# Editing a minibinder against a Euzebya PRC-barrel domain-containing protein

Target sequence: MTEDTRLLRHASEVTGQPVVTLRGEDVAQVRDVVFTPEGSVEGFTLAGRGLFSGPKKEWLPWSGVHGFGPDAIMIDSAERLVAQEKAQKKAVKGDVTGDEVLTRSGKVIGQVVDAVLRLEPDGELDVVGYEVEPPDGGDVRFVPLPDTLAVNEGRLMVPDEALDFISKDLSGFGASVDTFRAMLQGGAGGASS

Starting binder: GKEEKRAFYNAIYERVTYLLKLARRHVKTTGDPELLKRYEKKRAQLEADLAELERAMAENEAQ

Backbone model:
Amino acid sequence: MTEDTRLLRHASEVTGQPVVTLRGEDVAQVRDVVFTPEGSVEGFTLAGRGLFSGPKKEWLPWSGVHGFGPDAIMIDSAERLVAQEKAQKKAVKGDVTGDEVLTRSGKVIGQVVDAVLRLEPDGELDVVGYEVEPPDGGDVRFVPLPDTLAVNEGRLMVPDEALDFISKDLSGFGASVDTFRAMLQGGAGGASS
Amino acid sequence: GKEEKRAFYNAIYERVTYLLKLARRHVKTTGDPELLKRYEKKRAQLEADLAELERAMAENEAQ
């Protein structure tokens, strides 16, 4: 319907993106997307430029991002990179790859193979869905997430209603997420217009 | 040494091949033409990275 949902990105597509200052200095590349326990993006671990460059000691918190572009992550200056050893101790790692997704009624949907990110109008980078591989080896599916999903103990619990909004691809998935989330806020089903 | 380089290259190999598997899947599964262009670019870059890595691994084994 609207063009404002076109900012969907796979988390794995962000890996390797250059980190560039507003003066054009190419200072790092994304190594991993770091998630909070609540399933939002906290920031990025970094590597040096080049295939054989190893991890950097610094990481990039989301608060340091000037712009989350299609071809680069823009920062004001290299000072936005923060010492990783302190951030590692404070950062909550939300590595959900391989986690099992279940409904609250106990139906296994599958295992997470990637996350779907959306840059929201308020400037936050939200995890709006998971790409999930079904347990029987079928084609992957895209599972929408509620606003307040918590990631616990290697398992991801979604409301049973998510089953009605699973998609085969990302075409229209942003709208499906929005409809799913609105339905959950509306409660009781069968609401009248 | 050779063994340390081998372990380093193997770790990169696992990462690159995993990301390439996902990029190839994303090319097949996206319905959005603008996203498709980005995923094809990502797939092509990862294929180039893998080729470069394989050459480095072969050179290390030949030393």

The target is a PRC-barrel domain-containing protein from Euzebya, possibly just one domain of it. The 63-residue binder lays two helices across a site running from the target's Leu51 and Phe52 loop, past Arg31 and Asp32, to His10, Glu13 and Leu170. All structures and binding outcomes here are computed, not measured. The parent sequence is the best design so far, and edits always refer to binder residues.

## Round 1

With arginine in place of Tyr9, isoleucine in place of Leu35 and leucine in place of Ala56, the modelled interaction gets stronger. Arg9 only grazes target Phe52, while Leu56 stays against that ring. Ile35 trades target Leu8 for Thr5 and keeps Leu170. Some hydrogen bonds disappear elsewhere, so the contacts leave the gain unexplained. This becomes the parent sequence.

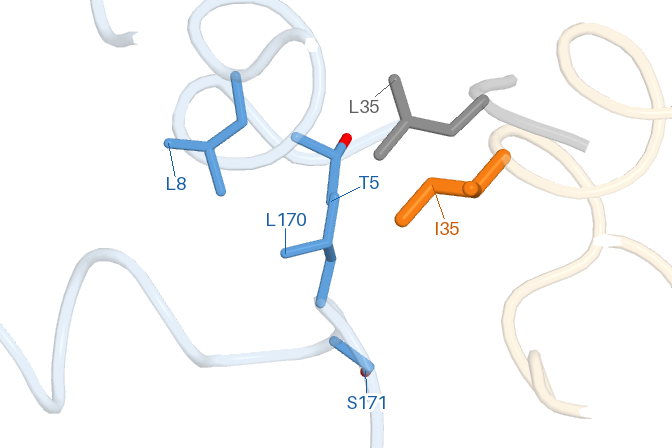
Isoleucine (new, orange) in place of Leu35 (old, gray), with target Thr5, Leu8 and Leu170 in blue. The close-ups each come from a single predicted structure, whose polar contacts are dashed; the description keeps to bonds found in a majority of the models.

## Round 2

Glutamate in place of Gln45 and alanine in place of Leu56 make the modelled interaction much weaker, with no reliable pose. Gln45 had no lasting contact, and Leu56 covered target Phe52. Since the starting binder docks with Ala56, the new charge is the likelier problem. Both edits are dropped.

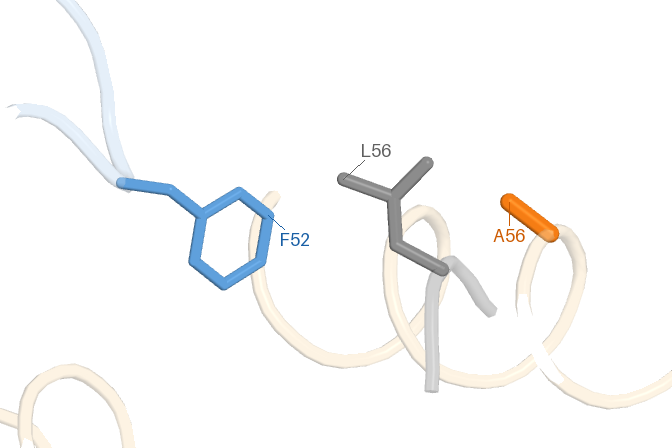
Alanine in place of Leu56 beside target Phe52, overlaid on the parent's pose.

## Round 3

Tyrosine in place of Arg9, glutamate in place of Ala11 and alanine in place of Leu56 give a stronger modelled interaction. Tyr9 again rests on target Phe52, which Ala56 still reaches. Position 11, previously without a steady partner, forms a salt bridge with target Arg31. Aromatic packing and charge pairing may both help. All three edits enter the parent sequence.

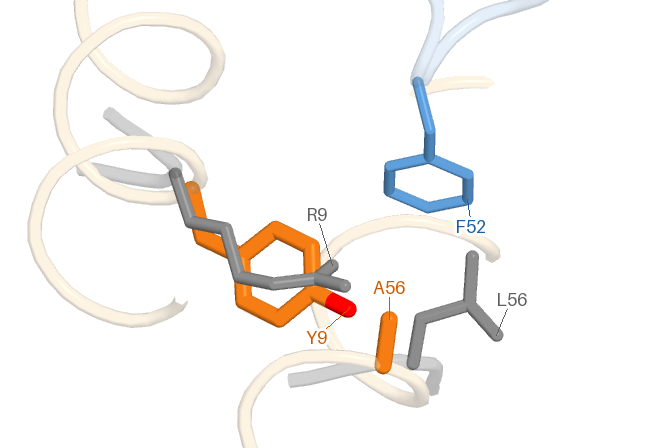
Tyrosine in place of Arg9 and alanine in place of Leu56, around target Phe52.

## Round 4

Given phenylalanine in place of Tyr18 and glutamate in place of Leu53, the modelled interaction gets far weaker and docking becomes uncertain. Phenylalanine lacks the hydroxyl for Tyr18's hydrogen bond to the backbone of target Val113. Glutamate puts charge where leucine packed against target Phe52. Either could be costly, and neither is kept.

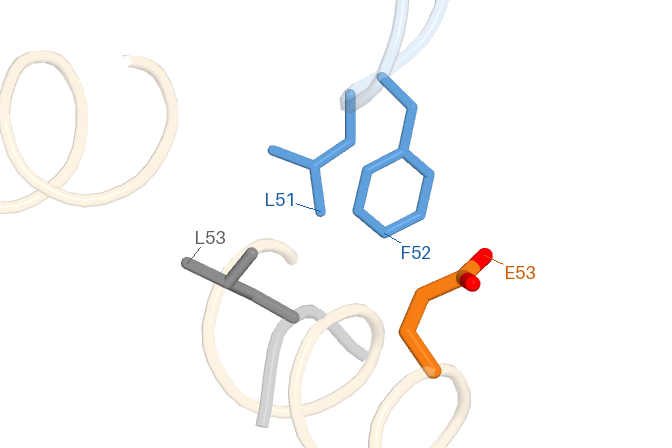
Glutamate in place of Leu53 near target Leu51 and Phe52, overlaid on the parent's pose.

## Round 5

Arginine in place of Tyr9, with glutamate in place of Lys42, sharply weakens the modelled interaction. No dependable pose emerges. Arg9 was tolerated in round 1, so suspicion falls on Glu42. Lysine donated hydrogen bonds to the backbone of target Glu13 and Thr15, which a carboxylate cannot do. The parent sequence stands.

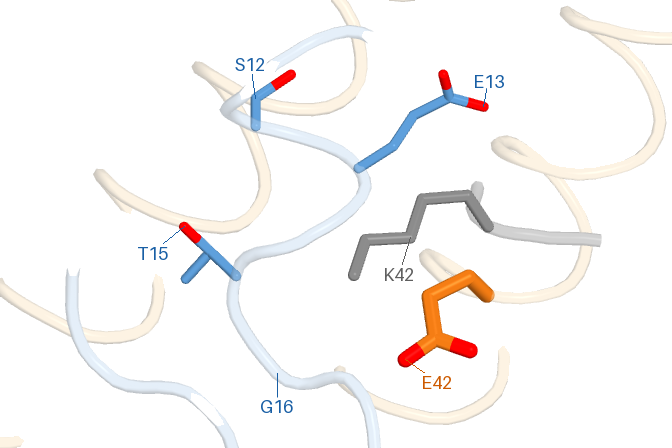
Glutamate in place of Lys42 near target Glu13 and Thr15, overlaid on the parent's pose.

## Round 6

With serine in place of Glu11 and glutamine in place of Asp32, the modelled interaction is much weaker and the binder's placement unclear. Serine cannot form the salt bridge to target Arg31, while the binder's loop residue Asp32 only brushed target Thr2 and Thr5. These contacts hardly explain so large a loss. Both edits are discarded.

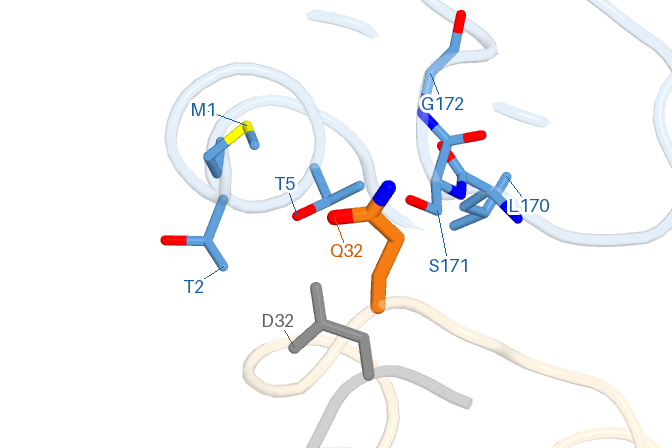
Glutamine in place of Asp32 near target Thr2 and Thr5, overlaid on the parent's pose.

## Round 7

Aspartate in place of Glu34 and asparagine in place of Arg38 leave the modelled interaction far weaker. Position 34 has no steady contact either way. Arg38 bonded to the backbone of target Leu8 and paired with target Glu13, whereas the short, neutral asparagine merely skims Glu13 and Pro70. That lost reach and charge probably matter most. The parent sequence is unchanged.

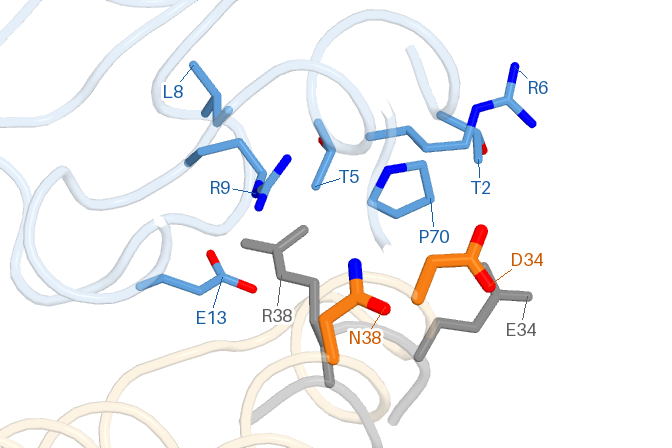
Asparagine in place of Arg38 and aspartate in place of Glu34, near target Leu8, Glu13 and Pro70.

## Round 8

Tryptophan in place of Leu19 and leucine in place of Asp49 weaken the modelled interaction greatly. The binder shifts: position 19 moves from target Ser12 and Thr15 to Val113, and position 49 from target Leu51 to Phe52. New contacts form at target Asp139, but binder Tyr18 loses its hydrogen bond. Tryptophan may be too bulky here. Neither edit stays.

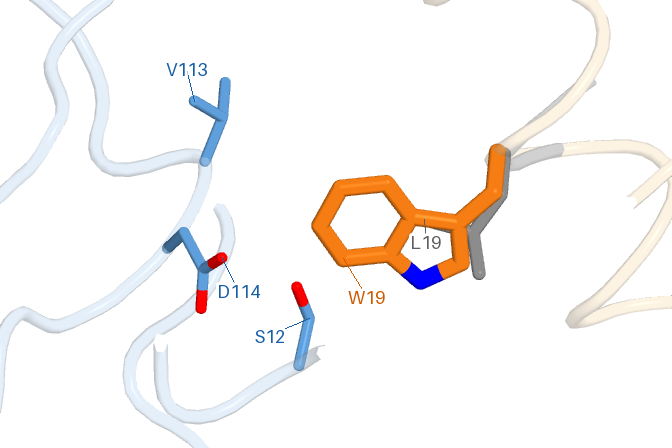
Tryptophan in place of Leu19 near target Ser12 and Val113, with the parent overlaid on the new pose.

## Round 9

With leucine in place of Ile35 and leucine in place of Glu54, the modelled interaction gets stronger. Ile35 touched target Thr5, and Leu35 also reaches Met1, Leu170 and Ser171. In the binder's loop, Thr30 and Asp32 gain hydrogen bonds to target Asp169 and Ser171, respectively. Position 54 has no steady contact before or after, though leucine might stabilize the helix. Both edits join the parent sequence.

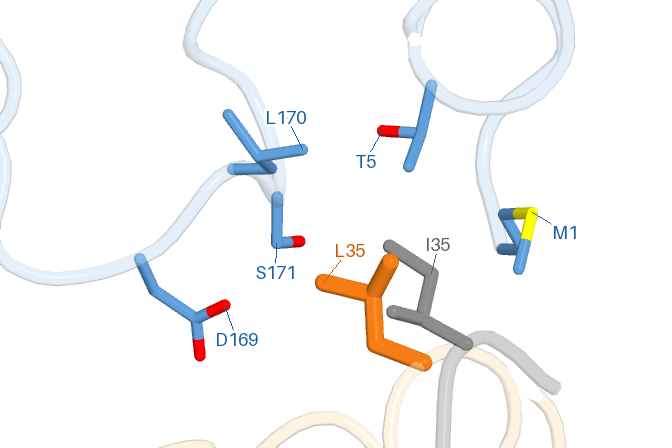
Leucine in place of Ile35 among target Met1, Thr5, Leu170 and Ser171.

## Round 10

Phenylalanine in place of both Ile12 and Leu35, plus arginine in place of Glu52, makes the modelled interaction much weaker. The pose slides. Positions 12 and 52 leave target Leu51 and Phe52, and Phe35 finds no lasting partner. The larger side chains may not fit these shallow contacts. The edits are set aside.

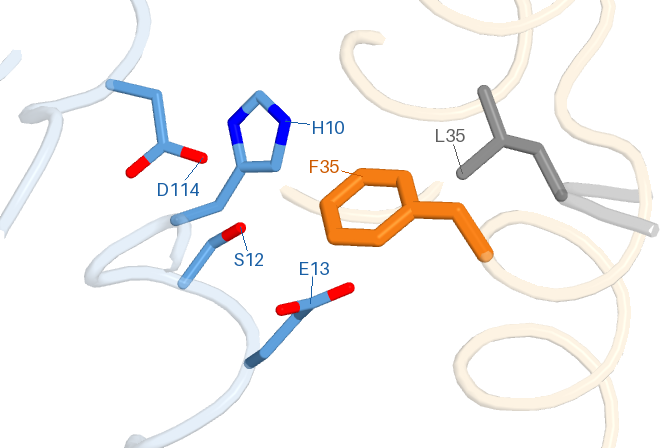
Phenylalanine in place of Leu35 near target His10 and Glu13, with the parent overlaid on the new pose.

## Round 11

With arginine in place of Glu11 and glutamine in place of Glu34, the modelled interaction weakens steeply. The binder docks differently, losing Glu11's salt bridge to target Arg31 and Glu34's contact with target Met1. Repulsion between the arginines is a plausible cause. The parent sequence remains.

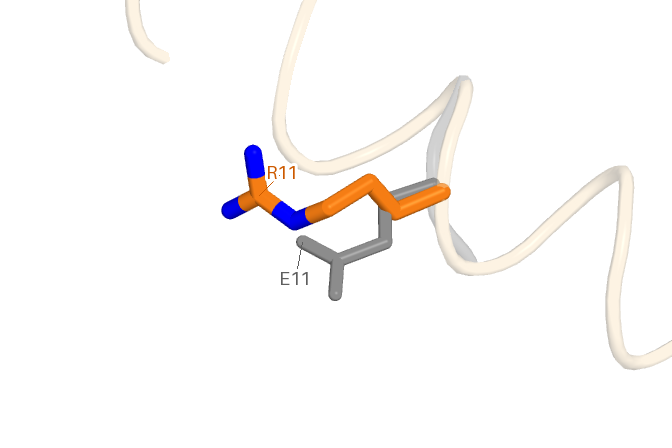
Arginine in place of Glu11, with the parent overlaid on the new pose and no target residue near enough to draw.

## Round 12

Glutamate in place of both Arg15 and Leu53, with isoleucine in place of Lys41, yields a far weaker modelled interaction and no trustworthy pose. Arg15 bonded to the backbone of target Arg31 and paired with target Asp32, which would repel glutamate. Ile41 cannot pair with target Asp71, and Glu53 again sets charge beside target Phe52. Any could contribute, and none is retained.

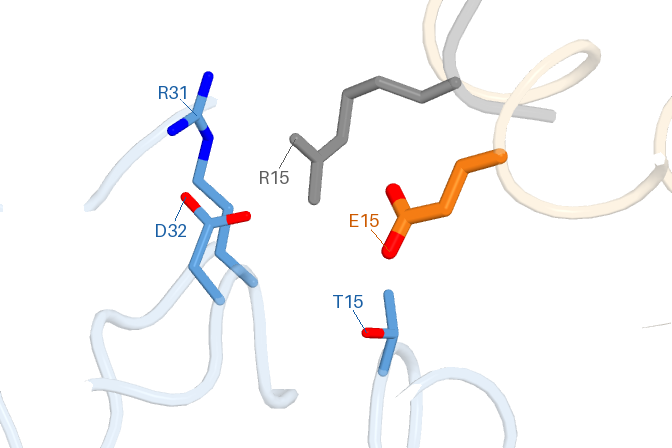
Glutamate in place of Arg15 near target Arg31 and Asp32, overlaid on the parent's pose.

## Round 13

Lysine in place of both Arg25 and Ala56, alongside glycine in place of Lys42, greatly weakens the modelled interaction. Docking is unresolved. Arg25 paired with target Glu133 and lay against Val140, which lysine may match poorly. Glycine removes Lys42's hydrogen-bonding side chain and may loosen the helix, while Lys56 brings charge to target Phe52. The parent sequence carries on.

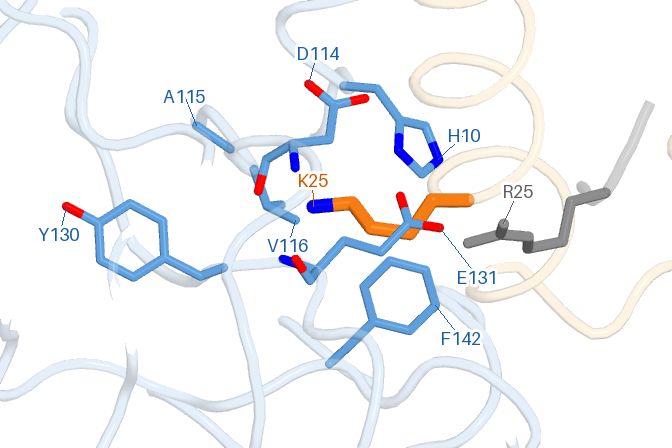
Lysine in place of Arg25 near target Asp114 and Glu131, overlaid on the parent's pose.

## Round 14

With arginine in place of Phe8, asparagine in place of Asp32 and phenylalanine in place of Leu35, the modelled interaction gets much weaker. The binder finds no convincing position. Phe8 covered target Phe52 and Gly54, while binder Asp32 and Leu35 both met target Ser171. Disturbing both ends of the interface may explain the loss. All three edits are dropped.

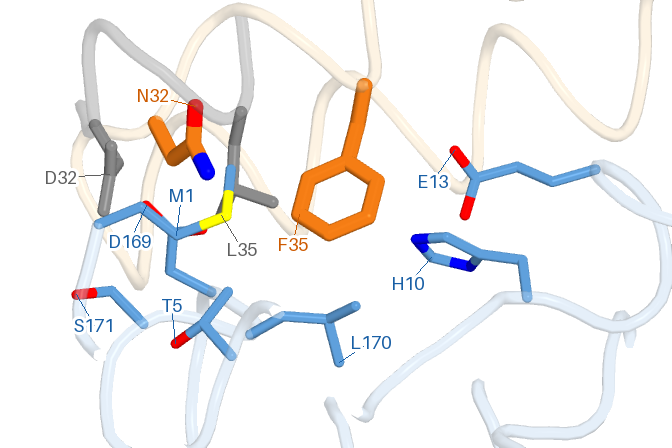
Asparagine in place of Asp32 and phenylalanine in place of Leu35 near target Leu170 and Ser171, overlaid on the parent's pose.

## Round 15

Histidine in place of Phe8 and phenylalanine in place of Leu35 produce a far weaker modelled interaction. The more polar His8 keeps target Gly54 but loses Phe52. Phe35 touches target Leu8 and Leu170, and the binder loop's hydrogen bonds to target Asp169 and Ser171 vanish, perhaps displaced by the ring. Neither edit is kept.

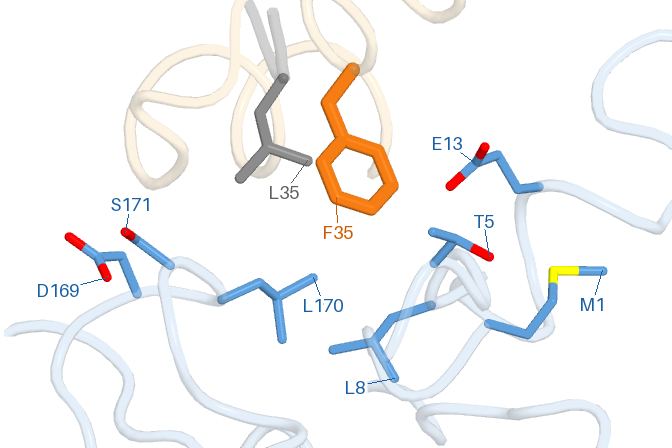
Phenylalanine in place of Leu35 among target Leu8, Asp169, Leu170 and Ser171.

## The resulting design

The best design comes from round 9: GKEEKRAFYNEIYERVTYLLKLARRHVKTTGDPELLKRYEKKRAQLEADLAELLRAMAENEAQ

Its modelled interaction is far stronger than the starting binder's, and its interface is confidently predicted. Only Glu11 and Leu54 differ from the start, and neither was tested alone.

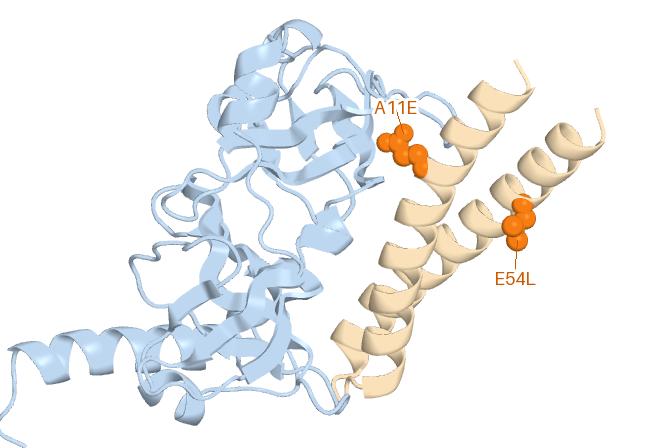
The final complex, with the target pale blue, the binder pale orange and changed side chains as orange spheres.

## What this target favors

Because edits came in groups, these preferences are inferences. The predictions favor nonpolar or aromatic binder residues at 8, 9, 12, 53 and 56 around target Leu51 and Phe52, although Arg9 is tolerated. They favor leucine at 19 and an aliphatic side chain at 35, near target Thr5 and Leu170.

Among polar contacts, they favor Glu11 facing target Arg31, and basic residues at 15, 25, 38 and 41 facing target Asp32, Glu133, Glu13 and Asp71, respectively. Binder Tyr18 and Lys42 supply hydrogen bonds to the target's backbone, and binder Thr30 and Asp32 hold its Asp169 and Ser171.

The predictions argue against reversing those charges, removing those donors, placing glutamate at 45 or 53, and putting aromatic bulk at 12, 19 or 35.